Editing a nanobody against a DUF2262 domain-containing protein

The target is a DUF2262 domain-containing protein from Bacillota: MNLRYVKGSYIDEIPVEGRPVLFVLEGLEEGRCKEAKTYSEAVWEWILSHRLRVMAHAPLLAKFKNERWRNDGEPEITADQIRAYLERINSVYVTYNGDFDVFFATNEIFGDYAIVITMSRDYQFKGLRLL

The starting nanobody, numbered sequentially along its chain, is: QVQLQESGGGLVQAGGSLRLSCAASGTILSDNLVGWYRQAPGKERELVASISSKDDTYYADSVKGRFTISRDNAKNTVYLQMNSLKPEDTAVYYCAVFVSDRREGKTLDTYWGQGTQVTVSS

The two are predicted to dock like this:
């Protein structure tokens, strides 16, 4: 990671399979680059090594889409189609010693909203959101 | 405002049964997707079962054929019937509701109960 402090946050763009992923660490003061790097790398490495746990939400999201978020005439989405979106991380927003959010772009299946999975600082699932 | 309260946990011998309840206020469970999760000490919280607003159910492979999710809409309550319990089912069990109301600007949010302990002795 190569974090830069910009307007109150430590920020990097991490290449993943040729695509940039925005990584943002908030809640840590300027001049704490070693701590920012160490903390951010731990979170990022956890995300990369536990992608299957993120994808475990795909069946629930597919049911939610089809039952509560589907427009008339729109085809039903499958859990496998949701998994495909959950494979492509769009951005990560981390609060130092707090929760982190992983954003997944969805090709407008939820309008302009992204799927957001919130994890605690102890790496426990905290919620599904559309933001 | 949304509040969930689990009950029905306890100590049971292997092969026994328990029925967990999740009572809600501040939201209607039959309108929303509801899930049961569990977390053993030192383990990650995992989805065990879910029931949709259309009564479509999901079960993790580890509990299929042993656990049944159901609801009583008059009581605004969701149940998890757990049969043929094993020591590896020992965990704190949490219910969660995934609330959405597109017309009121609520896209999707998640609310949790406080959990109920299930302990299965061998």
């Amino acid at each position: 990671m190569n974090l830069r402090y910009v307007k109150g946050s430590y920020i990097d763009e991490i290449p993943v399979e040729g695509r940039p992923v925005l990584f943002v660490l908030e809640g840590l003061e300027e001049g704490r680059c070693k701590e920012a790097k160490t903390y951010s790398e731990a979170v990022w490495e956890w995300i990369l090594s536990h992608r299957l746990r993120v994808m475990a939400h795909a069946p629930l999201l597919a049911k939610f889409k089809n039952e509560r978020w589907r427009n008339d005439g729109e085809p039903e989405i499958t859990a496998d189609q949701i998994r495909a979106y959950l494979e492509r991380i769009n951005s990560v927003y981390v609060t130092y010693n707090g929760d982190f959010d992983v954003f997944f772009a969805t090709n407008e299946i939820f309008g302009d909203y992204a799927i957001v999975i919130t994890m605690s600082r102890d790496y426990q699932f905290k919620g599904l959101r559309l933001l | 405002q949304v509040q969930l309260q689990e009950s029905g946990g306890g100590l049971v011998q292997a092969g026994g049964s328990l029925r967990l309840s999740c009572a809600a206020s501040g939201t209607i469970l039959s309108d929303n997707l509801v899930g049961w999760y569990r977390q053993a000490p030192g383990k990650e919280r995992e989805l065990v079962a879910s029931i949709s607003s259309k009564d479509d159910t999901y079960y993790a492979d580890s509990v299929k054929g042993r656990f049944t999710i159901s609801r009583d809409n008059a009581k605004n309550t969701v149940y998890l019937q757990m049969n043929s319990l094993k020591p590896e089912d020992t965990a704190v069990y949490y219910c969660a509701v995934f609330v959405s109301d597109r017309r009121e600007g609520k896209t999707l949010d998640t609310y949790w109960g406080q959990g109920t302990q299930v302990t299965v002795s061998s």

All structures and outcomes here are computed rather than measured, with each effect judged by comparing predicted interfaces.

Trial 1 applies K54R/S100T to the starting design, the first baseline, and gives a large predicted loss. Originally, K54 in CDR2 rests against target E67, while S100 in CDR3 touches target F64 and hydrogen-bonds through its backbone to target R68. The variant cannot be placed reliably on the target. Threonine's extra methyl may crowd the site, but the two edits cannot be separated.

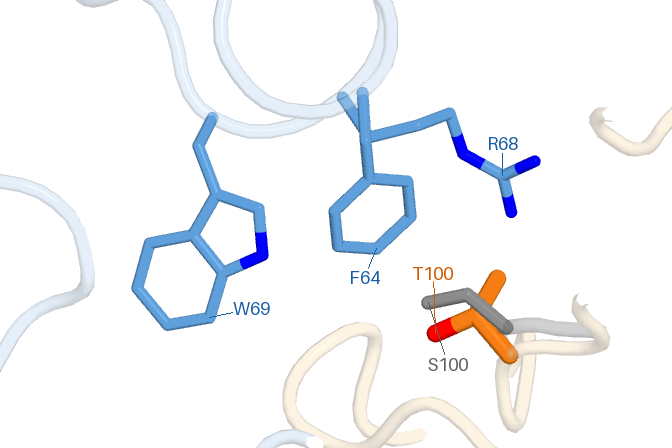
S100T beside target F64, R68 and W69, with the old side chain gray, the new one orange and target residues blue. The close-ups each come from a single predicted structure, whose polar contacts are dashed; the text follows the consensus of the predictions, so the two can differ.

Trial 2, D55G/R102P, ranks lower. Position 55 in CDR2 has no stable target contact either way. In CDR3, proline gives up arginine's packing against target W69, and binder N32 loses its hydrogen bond to target R68. Lost reach or altered loop flexibility could be responsible.

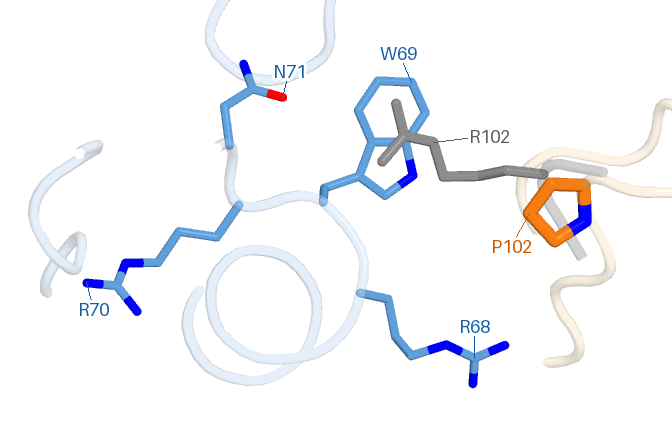
R102P near target R68, W69, R70 and N71.

In trial 3, T107V makes the modelled interaction much weaker. T107 in CDR3 nestles against target W69, Y113 and L130 and hydrogen-bonds to the L130 backbone. Valine is similar in shape but lacks the hydroxyl, which may explain why no dependable binding arrangement emerges.

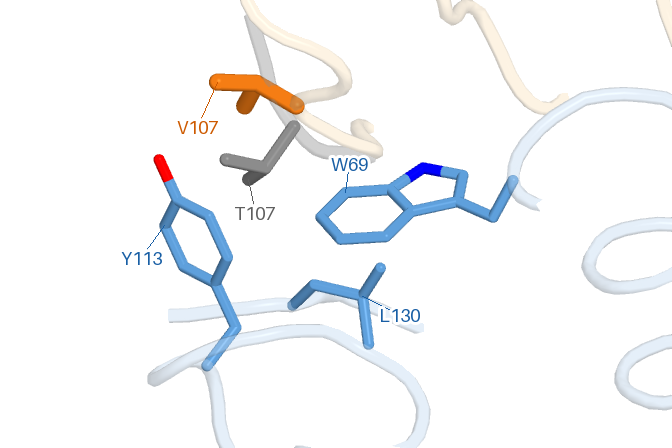
T107V with target W69, Y113 and L130.

Trial 4, D56Q/R102G, is computed to be unfavorable. Glutamine removes a CDR2 negative charge near target E67 but only grazes that residue and target K63. Glycine abandons target W69. Binder K106 reaches W69 instead, but binder T107 loses it, and binder N32 and S100 lose their hydrogen bonds to target R68. These losses plausibly outweigh any relief of repulsion.

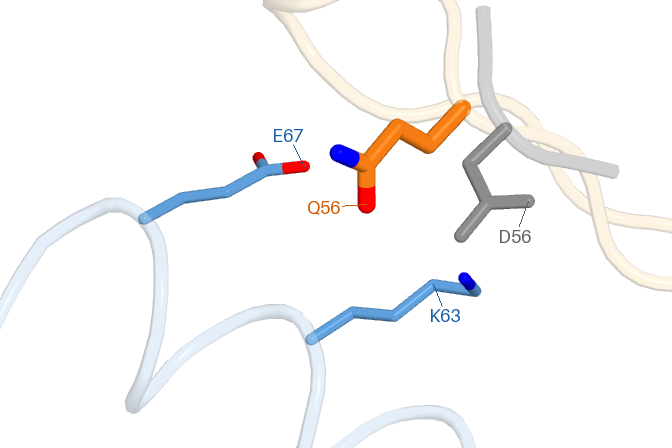
D56Q near target K63 and E67.

With S52I/F98Y in trial 5, the modelled interface deteriorates sharply. In the baseline, S52 in CDR2 hydrogen-bonds to target E67, and F98 in CDR3 lies against target L60 and L128. Isoleucine removes a hydrogen-bond donor, while tyrosine brings a hydroxyl toward a nonpolar patch. Either could hurt, but the variant's placement is too uncertain to say.

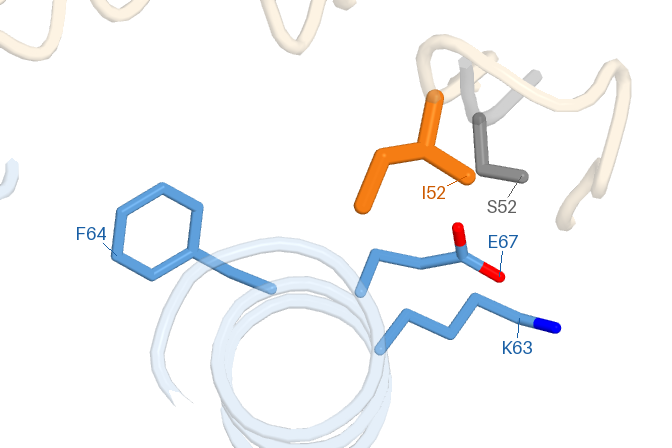
S52I beside target K63, F64 and E67.

Trial 6, D31E/K54R, brings a predicted gain and becomes the baseline. Position 31 in CDR1 keeps its backbone hydrogen bond to target R68. Binder R54 still lies against target E67 and adds a hydrogen bond to the target N66 backbone and a salt bridge to target E76, despite approaching the positive target R70. Arginine's broad, hydrogen-bonding tip offers a plausible explanation, though E31 may contribute. Its acceptance here casts suspicion on S100T in trial 1.

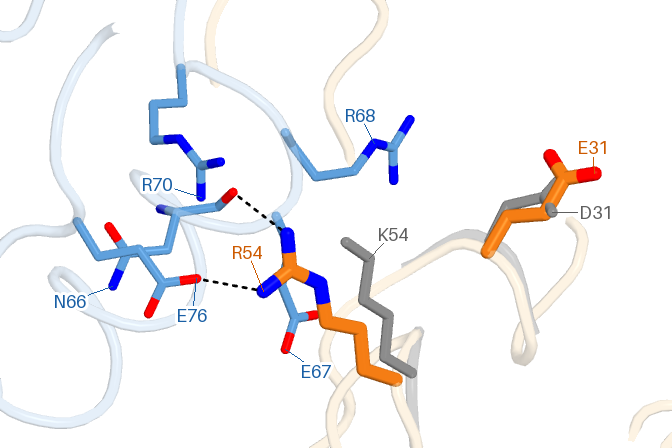
D31E/K54R with target N66, E67, R68, R70 and E76.

Trial 7, L33W/S100E, ranks far lower. L33 in CDR1 normally touches target L60, and binder S100 sits by F64 on the same target helix. Both replacements are larger and may not fit, although there is no trustworthy complex to inspect.

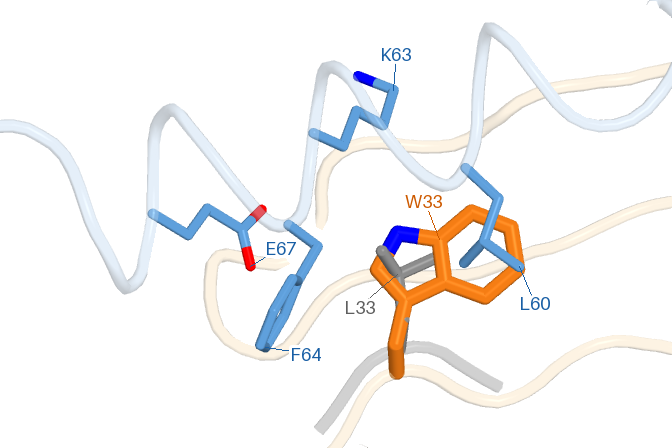
L33W beside target L60, K63, F64 and E67.

In trial 8, D56S/T107G improves the modelled interface, and both edits are carried forward. Serine trades aspartate's salt bridge with target K63 for a hydrogen bond and packing, while removing the like charge near target E67. Glycine gives up threonine's hydrogen bond and most of its packing, but the backbone of binder G105 now bonds to target Y113. CDR2 also adjusts: S52 meets target K63, R54 switches from the target N66 backbone to that of E67, and S53 loses a backbone hydrogen bond. Less repulsion, a more pliable CDR3, or both may account for the gain.

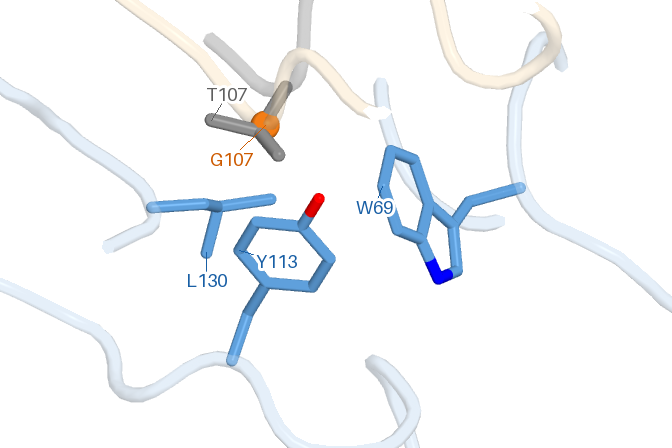
T107G with target W69, Y113 and L130.

Trial 9, F98I, produces a large predicted loss. Phenylalanine spans target L60 and L128, whereas the isoleucine variant finds no convincing position on the target. Being hydrophobic is apparently not enough, and the ring's shape and reach probably matter.

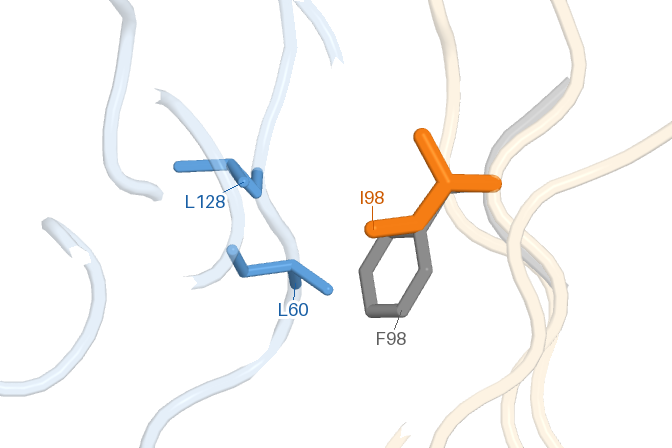
F98I beside target L60 and L128.

Trial 10, G105L/T110S, is computed to be strongly unfavorable. In the baseline CDR3, G105 bonds to target Y113, while T110 touches target G127 and hydrogen-bonds to the target L128 backbone. Leucine may restrict the loop, and serine lacks threonine's methyl for packing. With no reliable model of the complex, neither explanation is established.

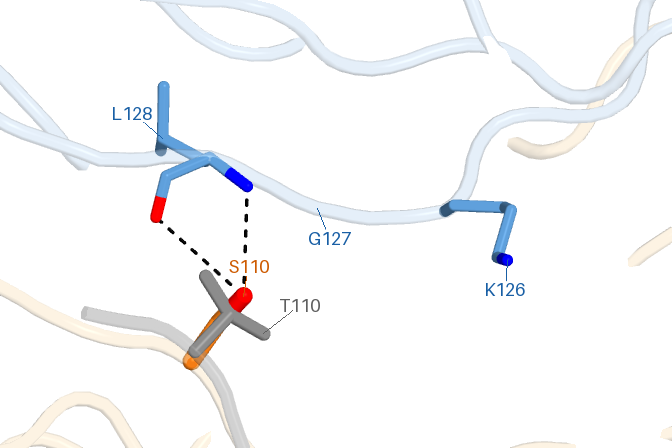
T110S along target K126, G127 and L128.

D109L, in trial 11, weakens the modelled interaction greatly. D109 in CDR3 forms a salt bridge with target R129, whereas leucine merely brushes target L128 and R129. This position seems to need a charge partner more than nonpolar bulk.

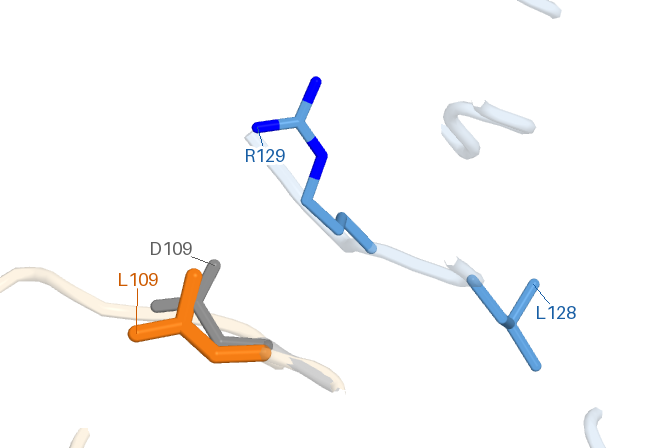
D109L near target L128 and R129.

Trial 12, V99I/G107T, ranks far below the baseline. Position 99 makes no lasting target contact in either form. The restored threonine regains its hydrogen bond to the target L130 backbone, and some contacts appear outside CDR3. However, binder G105, D109 and S52 lose their links to target Y113, R129 and K63, respectively. Either edit could have reshaped the loop, so a recovered contact need not mean a better interface.

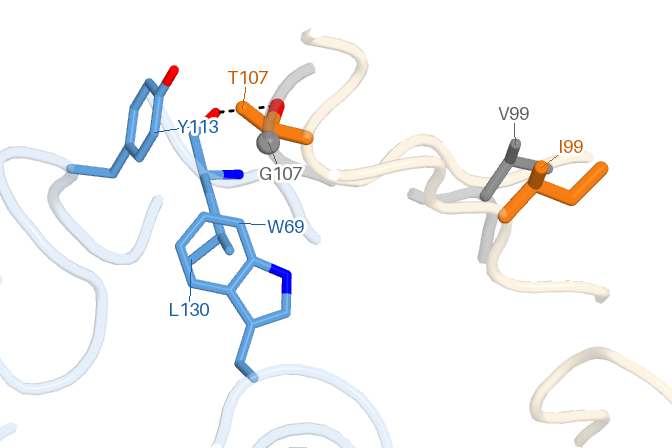
V99I/G107T with target W69, Y113 and L130.

In trial 13, L108D/D109T causes a large predicted loss. Binder L108 sits against target F64, R129 and L130 and pairs backbone to backbone with L130. The variant has no credible placement. Aspartate would put a charge in a largely nonpolar site, and threonine cannot keep the salt bridge to target R129, so both edits are suspect.

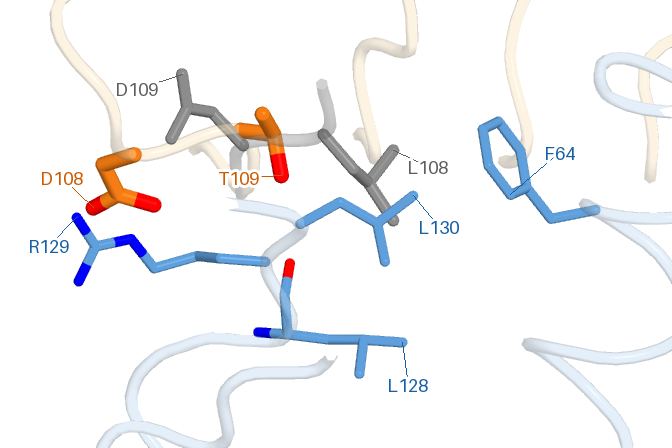
L108D/D109T laid onto the baseline's pose, with target F64, L128, R129 and L130.

Trial 14, D109S, makes the modelled interface deteriorate markedly. Serine only skims target L128, the salt bridge to target R129 disappears, and binder S52 loses its packing against target K63. Since a small polar residue and leucine both fare poorly here, the negative charge is the likely requirement.

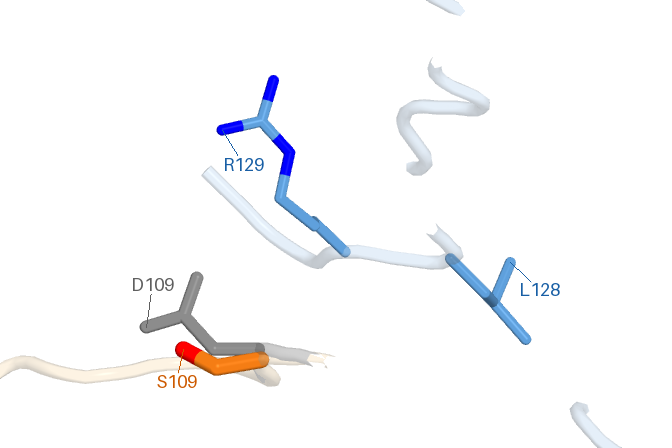
D109S near target L128 and R129.

Trial 15, S100D/G105N, ranks much lower. Aspartate keeps the contact with target F64 and adds packing and a salt bridge with target R68, while binder R102 and G107 gain hydrogen bonds to the target backbone. Position 105, however, loses its bond to target Y113. The contacts alone do not explain so large a drop, though loop strain from replacing glycine is possible.

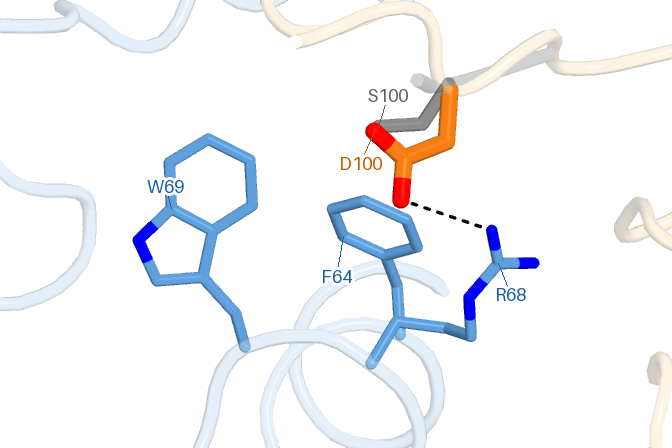
S100D beside target F64, R68 and W69.

With R102G alone in trial 16, the modelled interaction gets far weaker. In this baseline, arginine lies against target W69 and hydrogen-bonds to target N71, whereas glycine scarcely reaches target R68. Binder Y58 gains contact with target P59, but binder D109 loses its salt bridge and S52 its packing. The long side chain may therefore help position the wider interface.

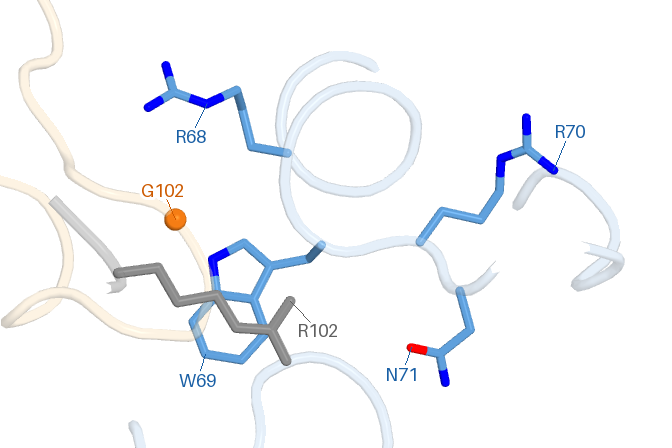
R102G near target R68, W69, R70 and N71.

Trial 17, L33I, is computed to be favorable and joins the baseline. Leucine touches target L60 and K63, and isoleucine keeps both while also reaching target F64. Moving the branch point seems to fit this helix face better without adding bulk.

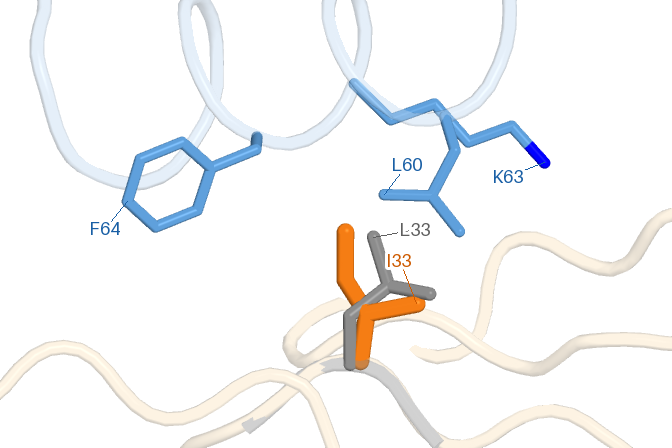
L33I beside target L60, K63 and F64.

Trial 18, S56L/F98W, gives a large predicted loss. Leucine still touches target K63 but loses serine's hydrogen bond to it. Tryptophan contacts target L60 and L128, as phenylalanine does. The missing bond, an oversized ring, or both could be responsible.

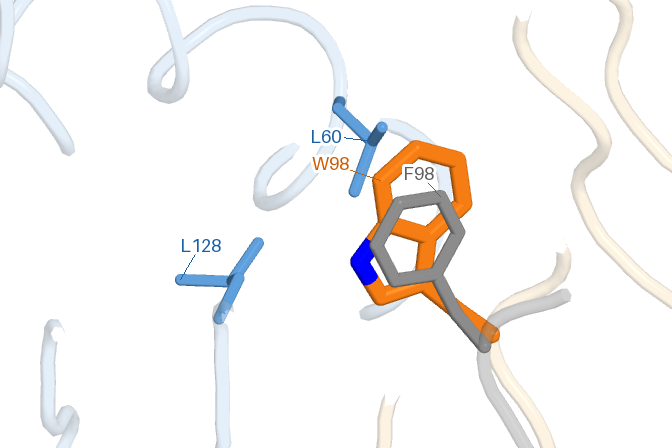
F98W beside target L60 and L128.

The best design overall comes from trial 17, carries D31E/L33I/K54R/D56S/T107G and ranks far higher than the start: QVQLQESGGGLVQAGGSLRLSCAASGTILSENIVGWYRQAPGKERELVASISSRDSTYYADSVKGRFTISRDNAKNTVYLQMNSLKPEDTAVYYCAVFVSDRREGKGLDTYWGQGTQVTVSS

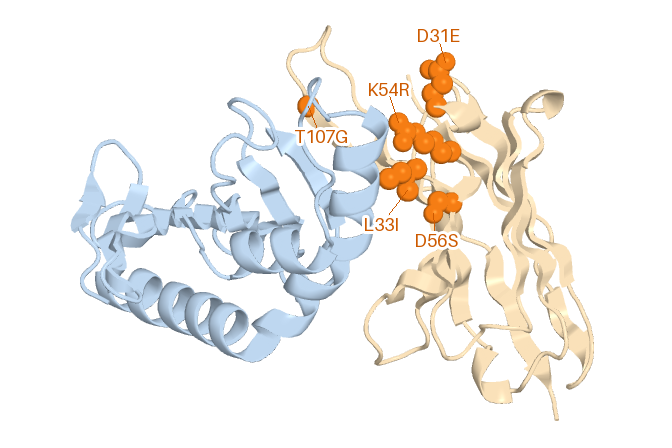
The final complex, with the target pale blue, the binder pale orange and the changed side chains as orange spheres.

The predictions favor a binder that fits nonpolar side chains closely against target L60, F64, L128 and L130. In the confidently modelled final interface, these are isoleucine at 33, phenylalanine at 98 and leucine at 108. Along the target strand, they favor a negative charge at 109 for target R129, with binder T110 and W112 hydrogen-bonding to the backbone. The framework also supplies Y37 against target F125 and E44 paired with target R53, though no trial tests these.

Around target K63 and E67, the predictions favor small hydrogen-bonding serines at binder 52 and 56, alongside arginine at 54. In CDR3 they favor arginine at 102 against target W69, serine at 100, and glycines at 105 and 107. The evidence is clearest for positions 33, 98, 102 and 109, since the other preferences rest on paired edits. The changes to avoid are removing the ring at 98, the charge at 109 or the long side chain at 102, and probably adding bulk at 100, 105 or 107.